# Mutating a minibinder against Ribonuclease VapC

The target was Ribonuclease VapC from a Verrucomicrobiota bacterium.

Target sequence: MEAAVVVLIDTDVLVDYLRDYLPAVRFIEAITDAIGVSVITLAELYVGAAHHEEEHAIEMLVGACTVFDVDGKIARRAGVLRGKYLGSHSVELPDALIAATSELRGARLATLKRKHYPMLADVLVPYRKNR

Starting binder sequence: EEEEEETEEQRERRRELLEKLARDAREMVEEALEAIERIRRVGDPRERREKIRRLIRTMKVQIRILLILARNILRV

Every structure and binding effect described here was inferred by computation, not observed in an experiment.

## I65L and R75N

We began with I65L and R75N, both in the binder's second helix, and predicted binding was unchanged. Leu65 lay against the same target residues as Ile65: Tyr17, Ala57, Met60 and Leu61. The shorter Asn75 lost the arginine's hydrogen bond to the backbone of the target's Thr32. The starting design remained the current lead.

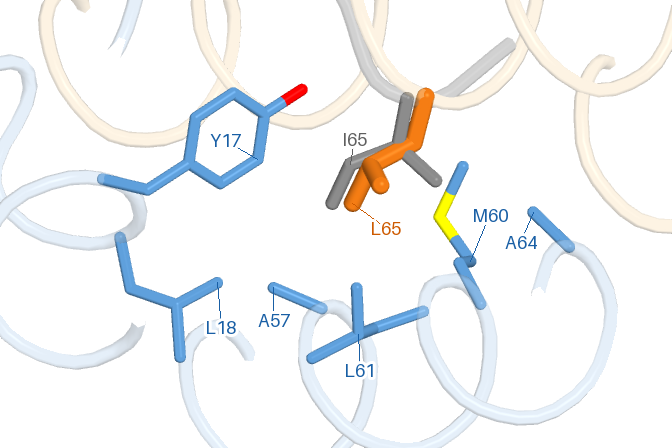
I65L beside the target's Tyr17, Ala57, Met60 and Leu61, with the old side chain gray, the new one orange and target residues blue. Only one of the repeated predictions is pictured each time, with dashes for its possible hydrogen bonds; some don't hold up in repeat predictions, and the text doesn't count them.

## K20R and R54Q

With K20R in the first helix and R54Q in the second, computed binding stayed level. Arg20 added a hydrogen bond to the backbone of the target's Gly63, where lysine had only rested. Gln54, however, gave up the hydrogen bond to the target's loop residue His51. Gain and loss may have cancelled, and neither mutation was kept.

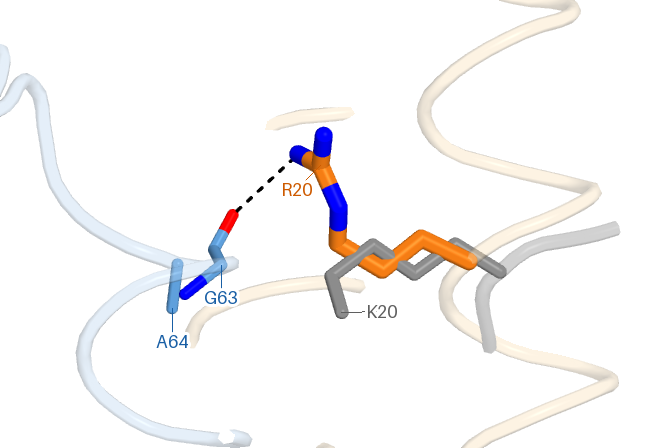
K20R near the target's Gly63 and Ala64.

## E8P

E8P left predicted binding unchanged and was set aside. Neither glutamate nor proline made lasting contact with the target from this spot early in the first helix. Proline tends to break helices, but a disturbance away from the interface may have mattered little.

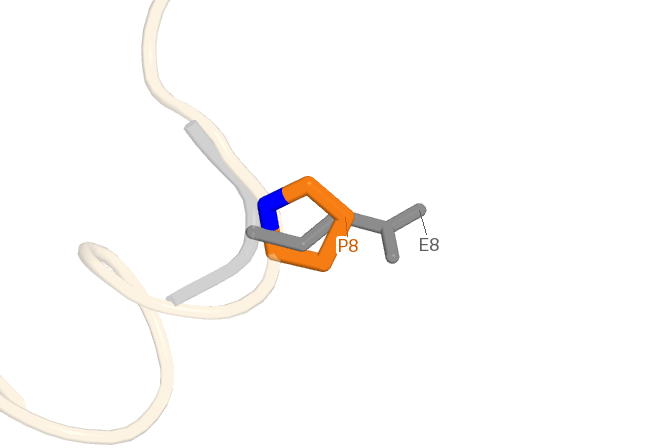
E8P, with no target residue close enough to draw.

## R75K

What about R75K, near the binder's C-terminus? It was computed to be neutral. Lysine, also long and positive, preserved the hydrogen bond to the backbone of the target's Thr32, though not the packing against that residue. The current lead kept its arginine.

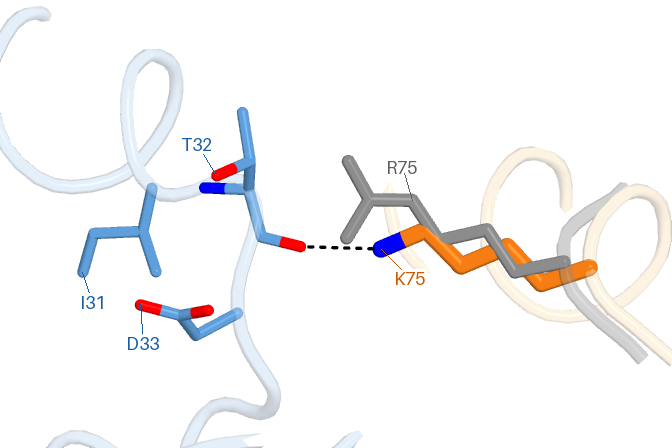
R75K beside the target's Ile31, Thr32 and Asp33.

## K20R

For K20R on its own, computed binding went up, and this variant became the current lead. Arg20 lay against the target's Gly63 just as lysine had, while the binder's Ile68 gained contact with the target's Ala64. Arginine's broad tip may suit the surface that a glycine leaves open. The result also suggested that R54Q had masked a benefit earlier.

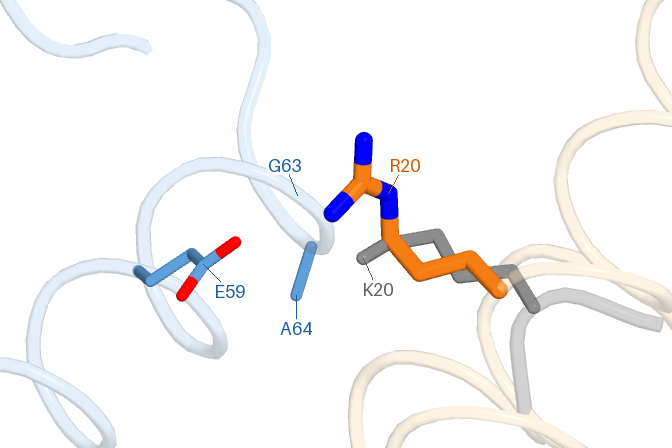
K20R near the target's Glu59, Gly63 and Ala64.

## E27T and M28S

Next came E27T and M28S, neighbors in the first helix. Predicted binding was improved, and both were carried forward. Glu27 had hydrogen-bonded to the target's His56, which Met28 only grazed. Now Thr27 rested against that histidine and Ser28 supplied the hydrogen bond. The binder's Asp24 also gained a backbone hydrogen bond to it, although Glu31 lost its own. Smaller side chains may have let the helix settle around the ring, but neither mutation could be credited alone.

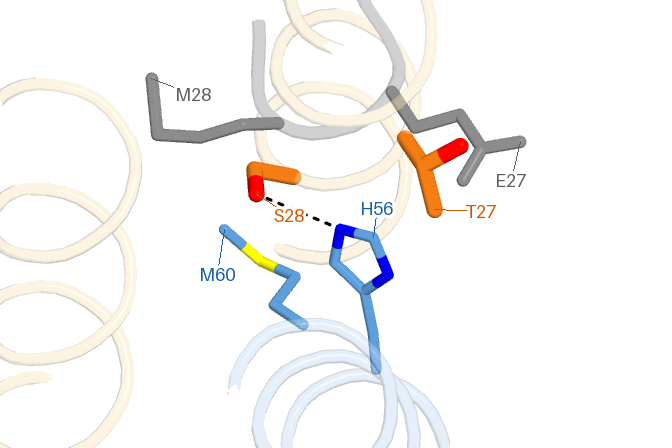
E27T and M28S beside the target's His56 and Met60.

## L55F and V61T

The second-helix pair L55F and V61T was computed to be unfavorable and was dropped. Leu55 had leaned on the target's Glu53, whereas the bulkier Phe55 found no stable contact. Val61 had touched the target's Tyr17, Leu18 and Asp20. Thr61, similar in shape but polar, retained only Leu18, adding a hydrogen bond to its backbone. Lost packing at either position could have been responsible.

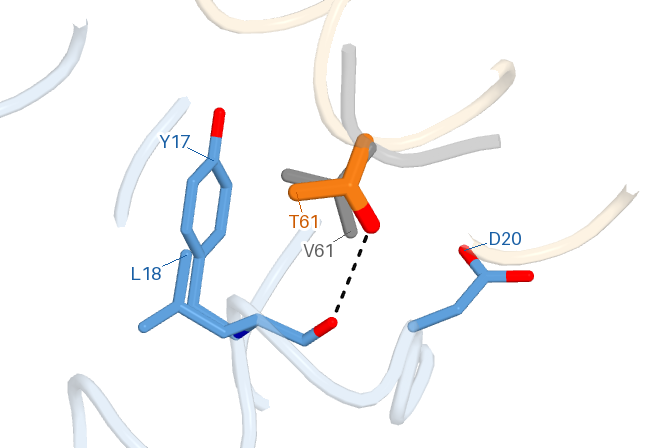
V61T beside the target's Tyr17, Leu18 and Asp20.

## S28F and R64M

With S28F and R64M, one in each helix, predicted binding was greatly reduced. No reliable bound arrangement emerged, so we could reason only from the old contacts. Phenylalanine could not replace Ser28's hydrogen bond to the target's His56, and uncharged methionine could not replace Arg64's salt bridge to the target's Asp20. The current lead stood.

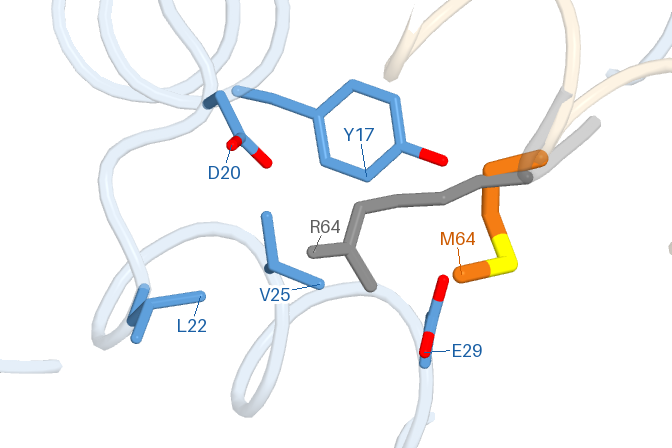
R64M laid onto the earlier design's pose, near the target's Tyr17, Asp20, Leu22, Val25 and Glu29.

## I65L

I65L, now alone, was computed to be favorable and joined the current lead. Both side chains sat against the target's Tyr17, Met60 and Leu61, so the contacts did not explain the gain. Leucine generally favors helices more than isoleucine does, which may have helped. Its earlier neutral showing had come with R75N and on a different background.

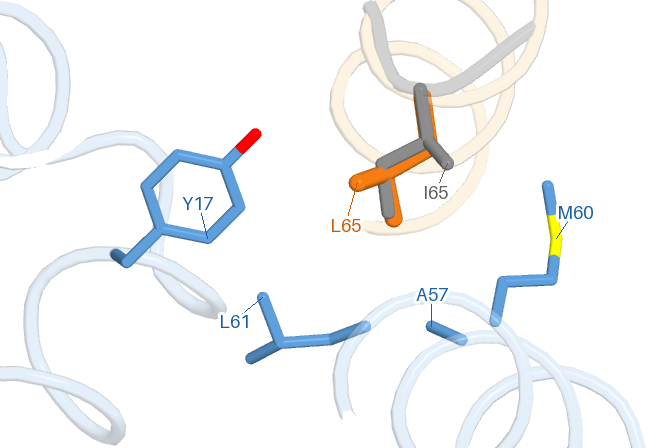
I65L against the target's Tyr17, Ala57, Met60 and Leu61.

## K51R and Q62H

Computed binding went down sharply for K51R and Q62H in the second helix, and both were discarded. Lys51 had only brushed the target's His51, and Arg51 made no lasting contact. His62 kept glutamine's hydrogen bond to the backbone of the target's Glu53 and touched more residues, including His56. Yet the binder's Arg54 and Thr58 lost their packing against the target's Glu54. Perhaps the rigid ring shifted the helix, though the two mutations were not separated.

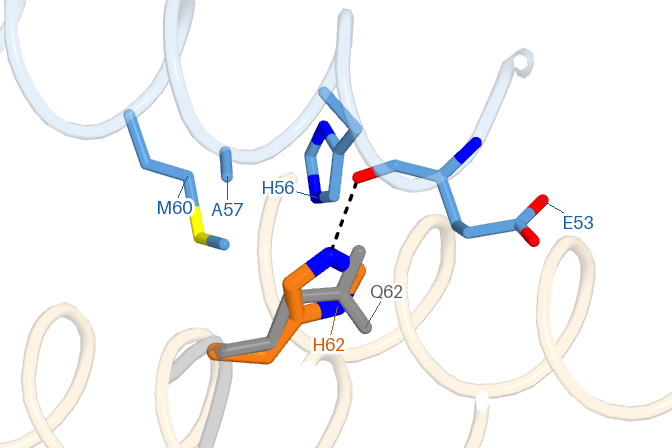
Q62H among the target's Glu53, His56, Ala57 and Met60.

## E31L and R71K

Predicted binding was improved by E31L and R71K, giving a new current lead. In the first helix, Glu31 had lain against the target's His52 and Glu53, and Leu31 extended that contact to His56. Leucine plausibly covered the histidine rings better while removing a negative charge beside Glu53. Position 71, in the second helix, made no lasting contact before or after, so Leu31 was the likelier contributor, though it was never tested alone.

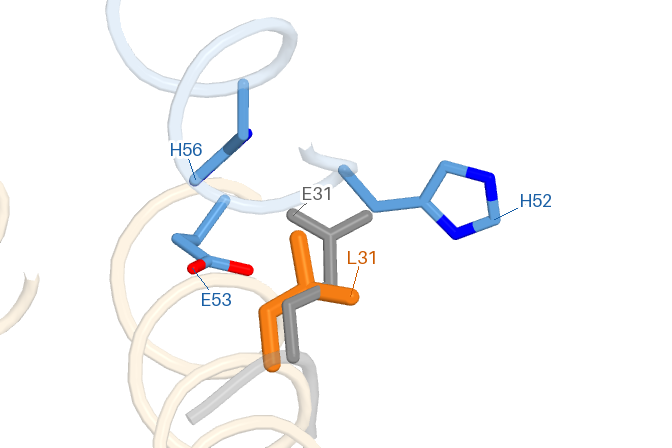
E31L beside the target's His52, Glu53 and His56.

## L66A and I68T

L66A and I68T made no appreciable difference to computed binding and were not retained. Alanine surrendered most of Leu66's contact with the target's Met60, and threonine lost Ile68's glancing contacts with the target's Tyr17 and Glu29. These two second-helix positions seemed to bear little of the load.

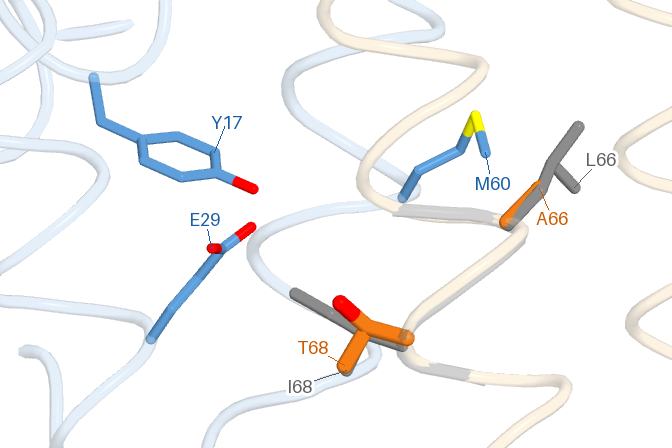
L66A and I68T near the target's Tyr17, Glu29 and Met60.

## R38H

R38H reduced predicted binding, so arginine stayed. From the first helix, Arg38 had reached across to lie against the target's His51 and form a salt bridge with its Glu53. Histidine, shorter and mostly uncharged, did neither. This position apparently needed reach, positive charge or both.

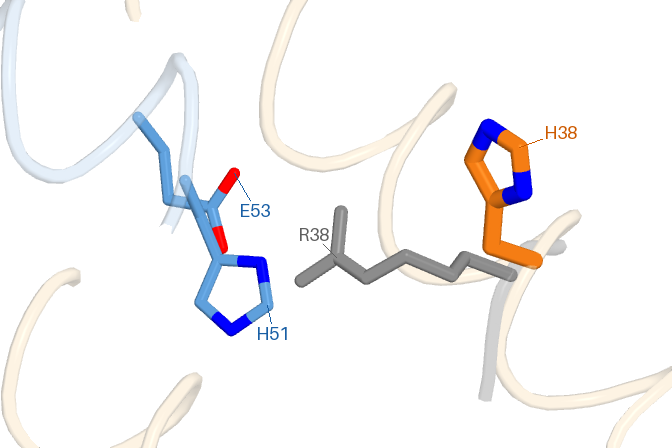
R38H near the target's His51 and Glu53.

## Q62M

After Q62M, predicted binding was unchanged, and the current lead kept glutamine. Methionine lost the hydrogen bond to the backbone of the target's Glu53 but still nestled against its Ala57 and Met60. A flexible chain that fitted this space seemed to matter more than the hydrogen bond.

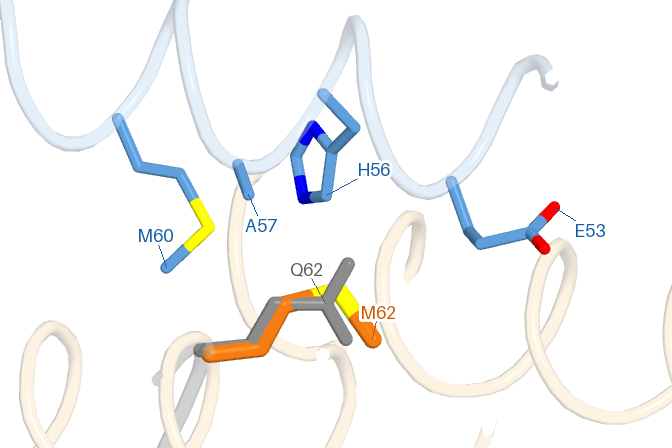
Q62M among the target's Glu53, His56, Ala57 and Met60.

## L55E

L55E was computed to be strongly unfavorable and was rejected. Where leucine had rested on the target's Glu53, glutamate now set one negative charge beside another. The binder's Arg54 also lost its salt bridge to the target's Glu54, and Arg38 its contact with the target's His51. Repulsion probably unsettled this end of the interface.

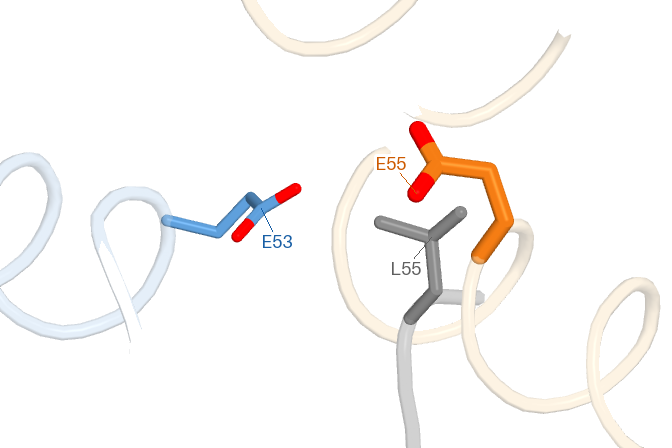
L55E next to the target's Glu53.

## A35R and K60F

For A35R and K60F, computed binding fell steeply, and neither went forward. In the first helix, Ala35 had scarcely reached the target's Glu53. Arg35 formed a salt bridge with it, but the binder's Arg38 lost its own, so the new bridge only replaced an old one. In the second helix, Phe60 lost lysine's contact with the target's Asp20 and removed a positive charge near that acid. Either change could have done the damage.

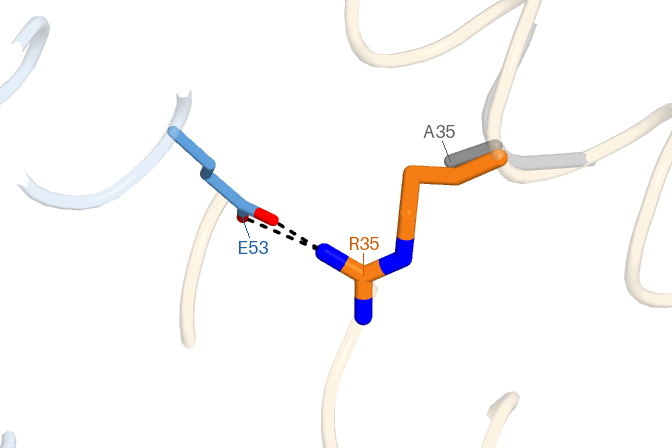
A35R near the target's Glu53, with the old binder laid onto the new pose.

## R54H and L65D

Predicted binding was greatly reduced by R54H and L65D, and the current lead was retained. This second-helix pair yielded no dependable model of the complex. Arg54 had formed a salt bridge with the target's Glu54, and Leu65 had covered its Tyr17, Met60 and Leu61. Burying aspartate on that hydrophobic patch would be costly, though losing the bridge may also have contributed.

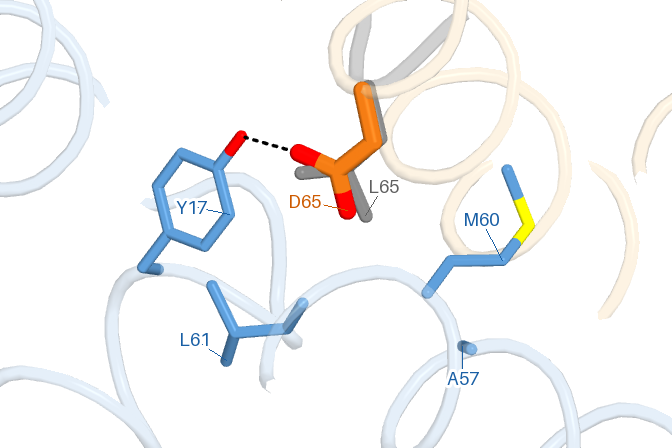
L65D with the target's Tyr17, Ala57, Met60 and Leu61.

## R64L

R64L sent computed binding far down and was not adopted. Arg64 had paired with Asp20 in a target loop while lying against the target's Val25. Leucine touched Tyr17, Val25 and Glu29 but made no salt bridge. Extra packing apparently could not replace the charge, which also fitted the earlier variant containing R64M.

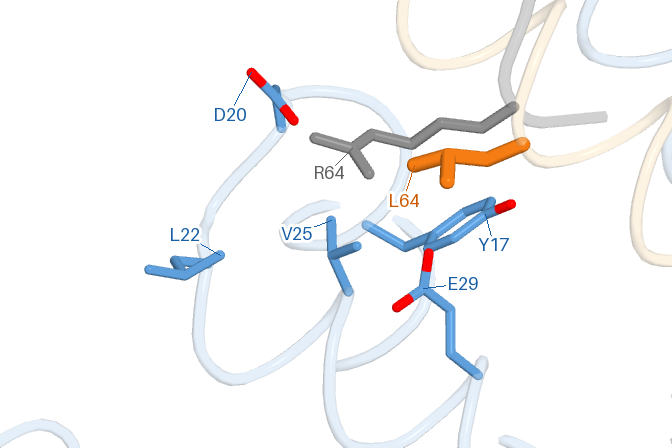
R64L among the target's Tyr17, Asp20, Leu22, Val25 and Glu29.

## R64K

With R64K, predicted binding was unchanged, and the current lead stayed as it was. Lysine preserved both the salt bridge to the target's Asp20 and the contact with its Val25. Set beside leucine, this suggested that position 64 needed a long, positive side chain, but not specifically arginine.

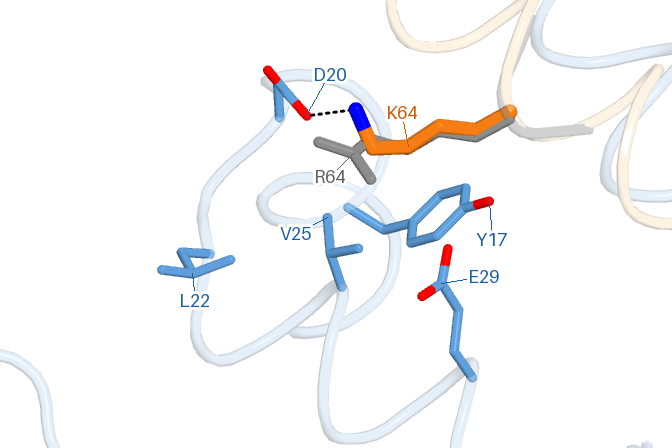
R64K among the target's Tyr17, Asp20, Leu22, Val25 and Glu29.

## The final design and what the target wanted

The best design carried K20R, E27T, M28S, E31L, I65L and R71K. Its predicted binding was greatly improved over the start, and its interface was modelled with confidence.

Final binder sequence: EEEEEETEEQRERRRELLERLARDARTSVELALEAIERIRRVGDPRERREKIRRLIRTMKVQIRLLLILAKNILRV

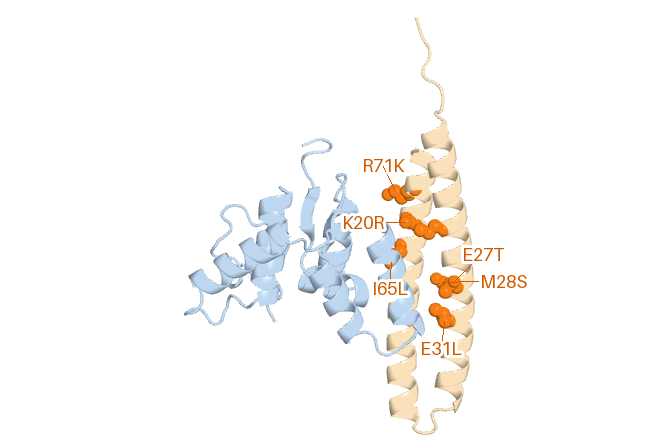
The whole final complex, with the target pale blue, the binder pale orange and side chains that differ from the start as orange spheres.

So what did the predictions favor? First, they favored long, positive binder side chains facing the target's acids: arginine or lysine at 64 for Asp20, and arginine at 38 for Glu53. Arg54 also paired with the target's Glu54, though it was never mutated alone.

Second, they favored aliphatic packing, with the binder's Leu65 on the target's Tyr17, Met60 and Leu61, Val61 nearby, and Leu55 against the target's Glu53. Position 62 accepted flexible glutamine or methionine over the target's Ala57 and Met60. Along the first helix, the preferred set was small, polar Thr27 and Ser28 with hydrophobic Leu31 around the target's His56, plus Arg20 at the target's Gly63.

The clearest things to avoid, by these predictions, were an acid at binder position 55, loss of the positive charge at 64, and histidine in place of Arg38. Aspartate at 65 and rings at 28, 54, 55, 60 or 62 were also suspect, but each was tried only alongside another mutation.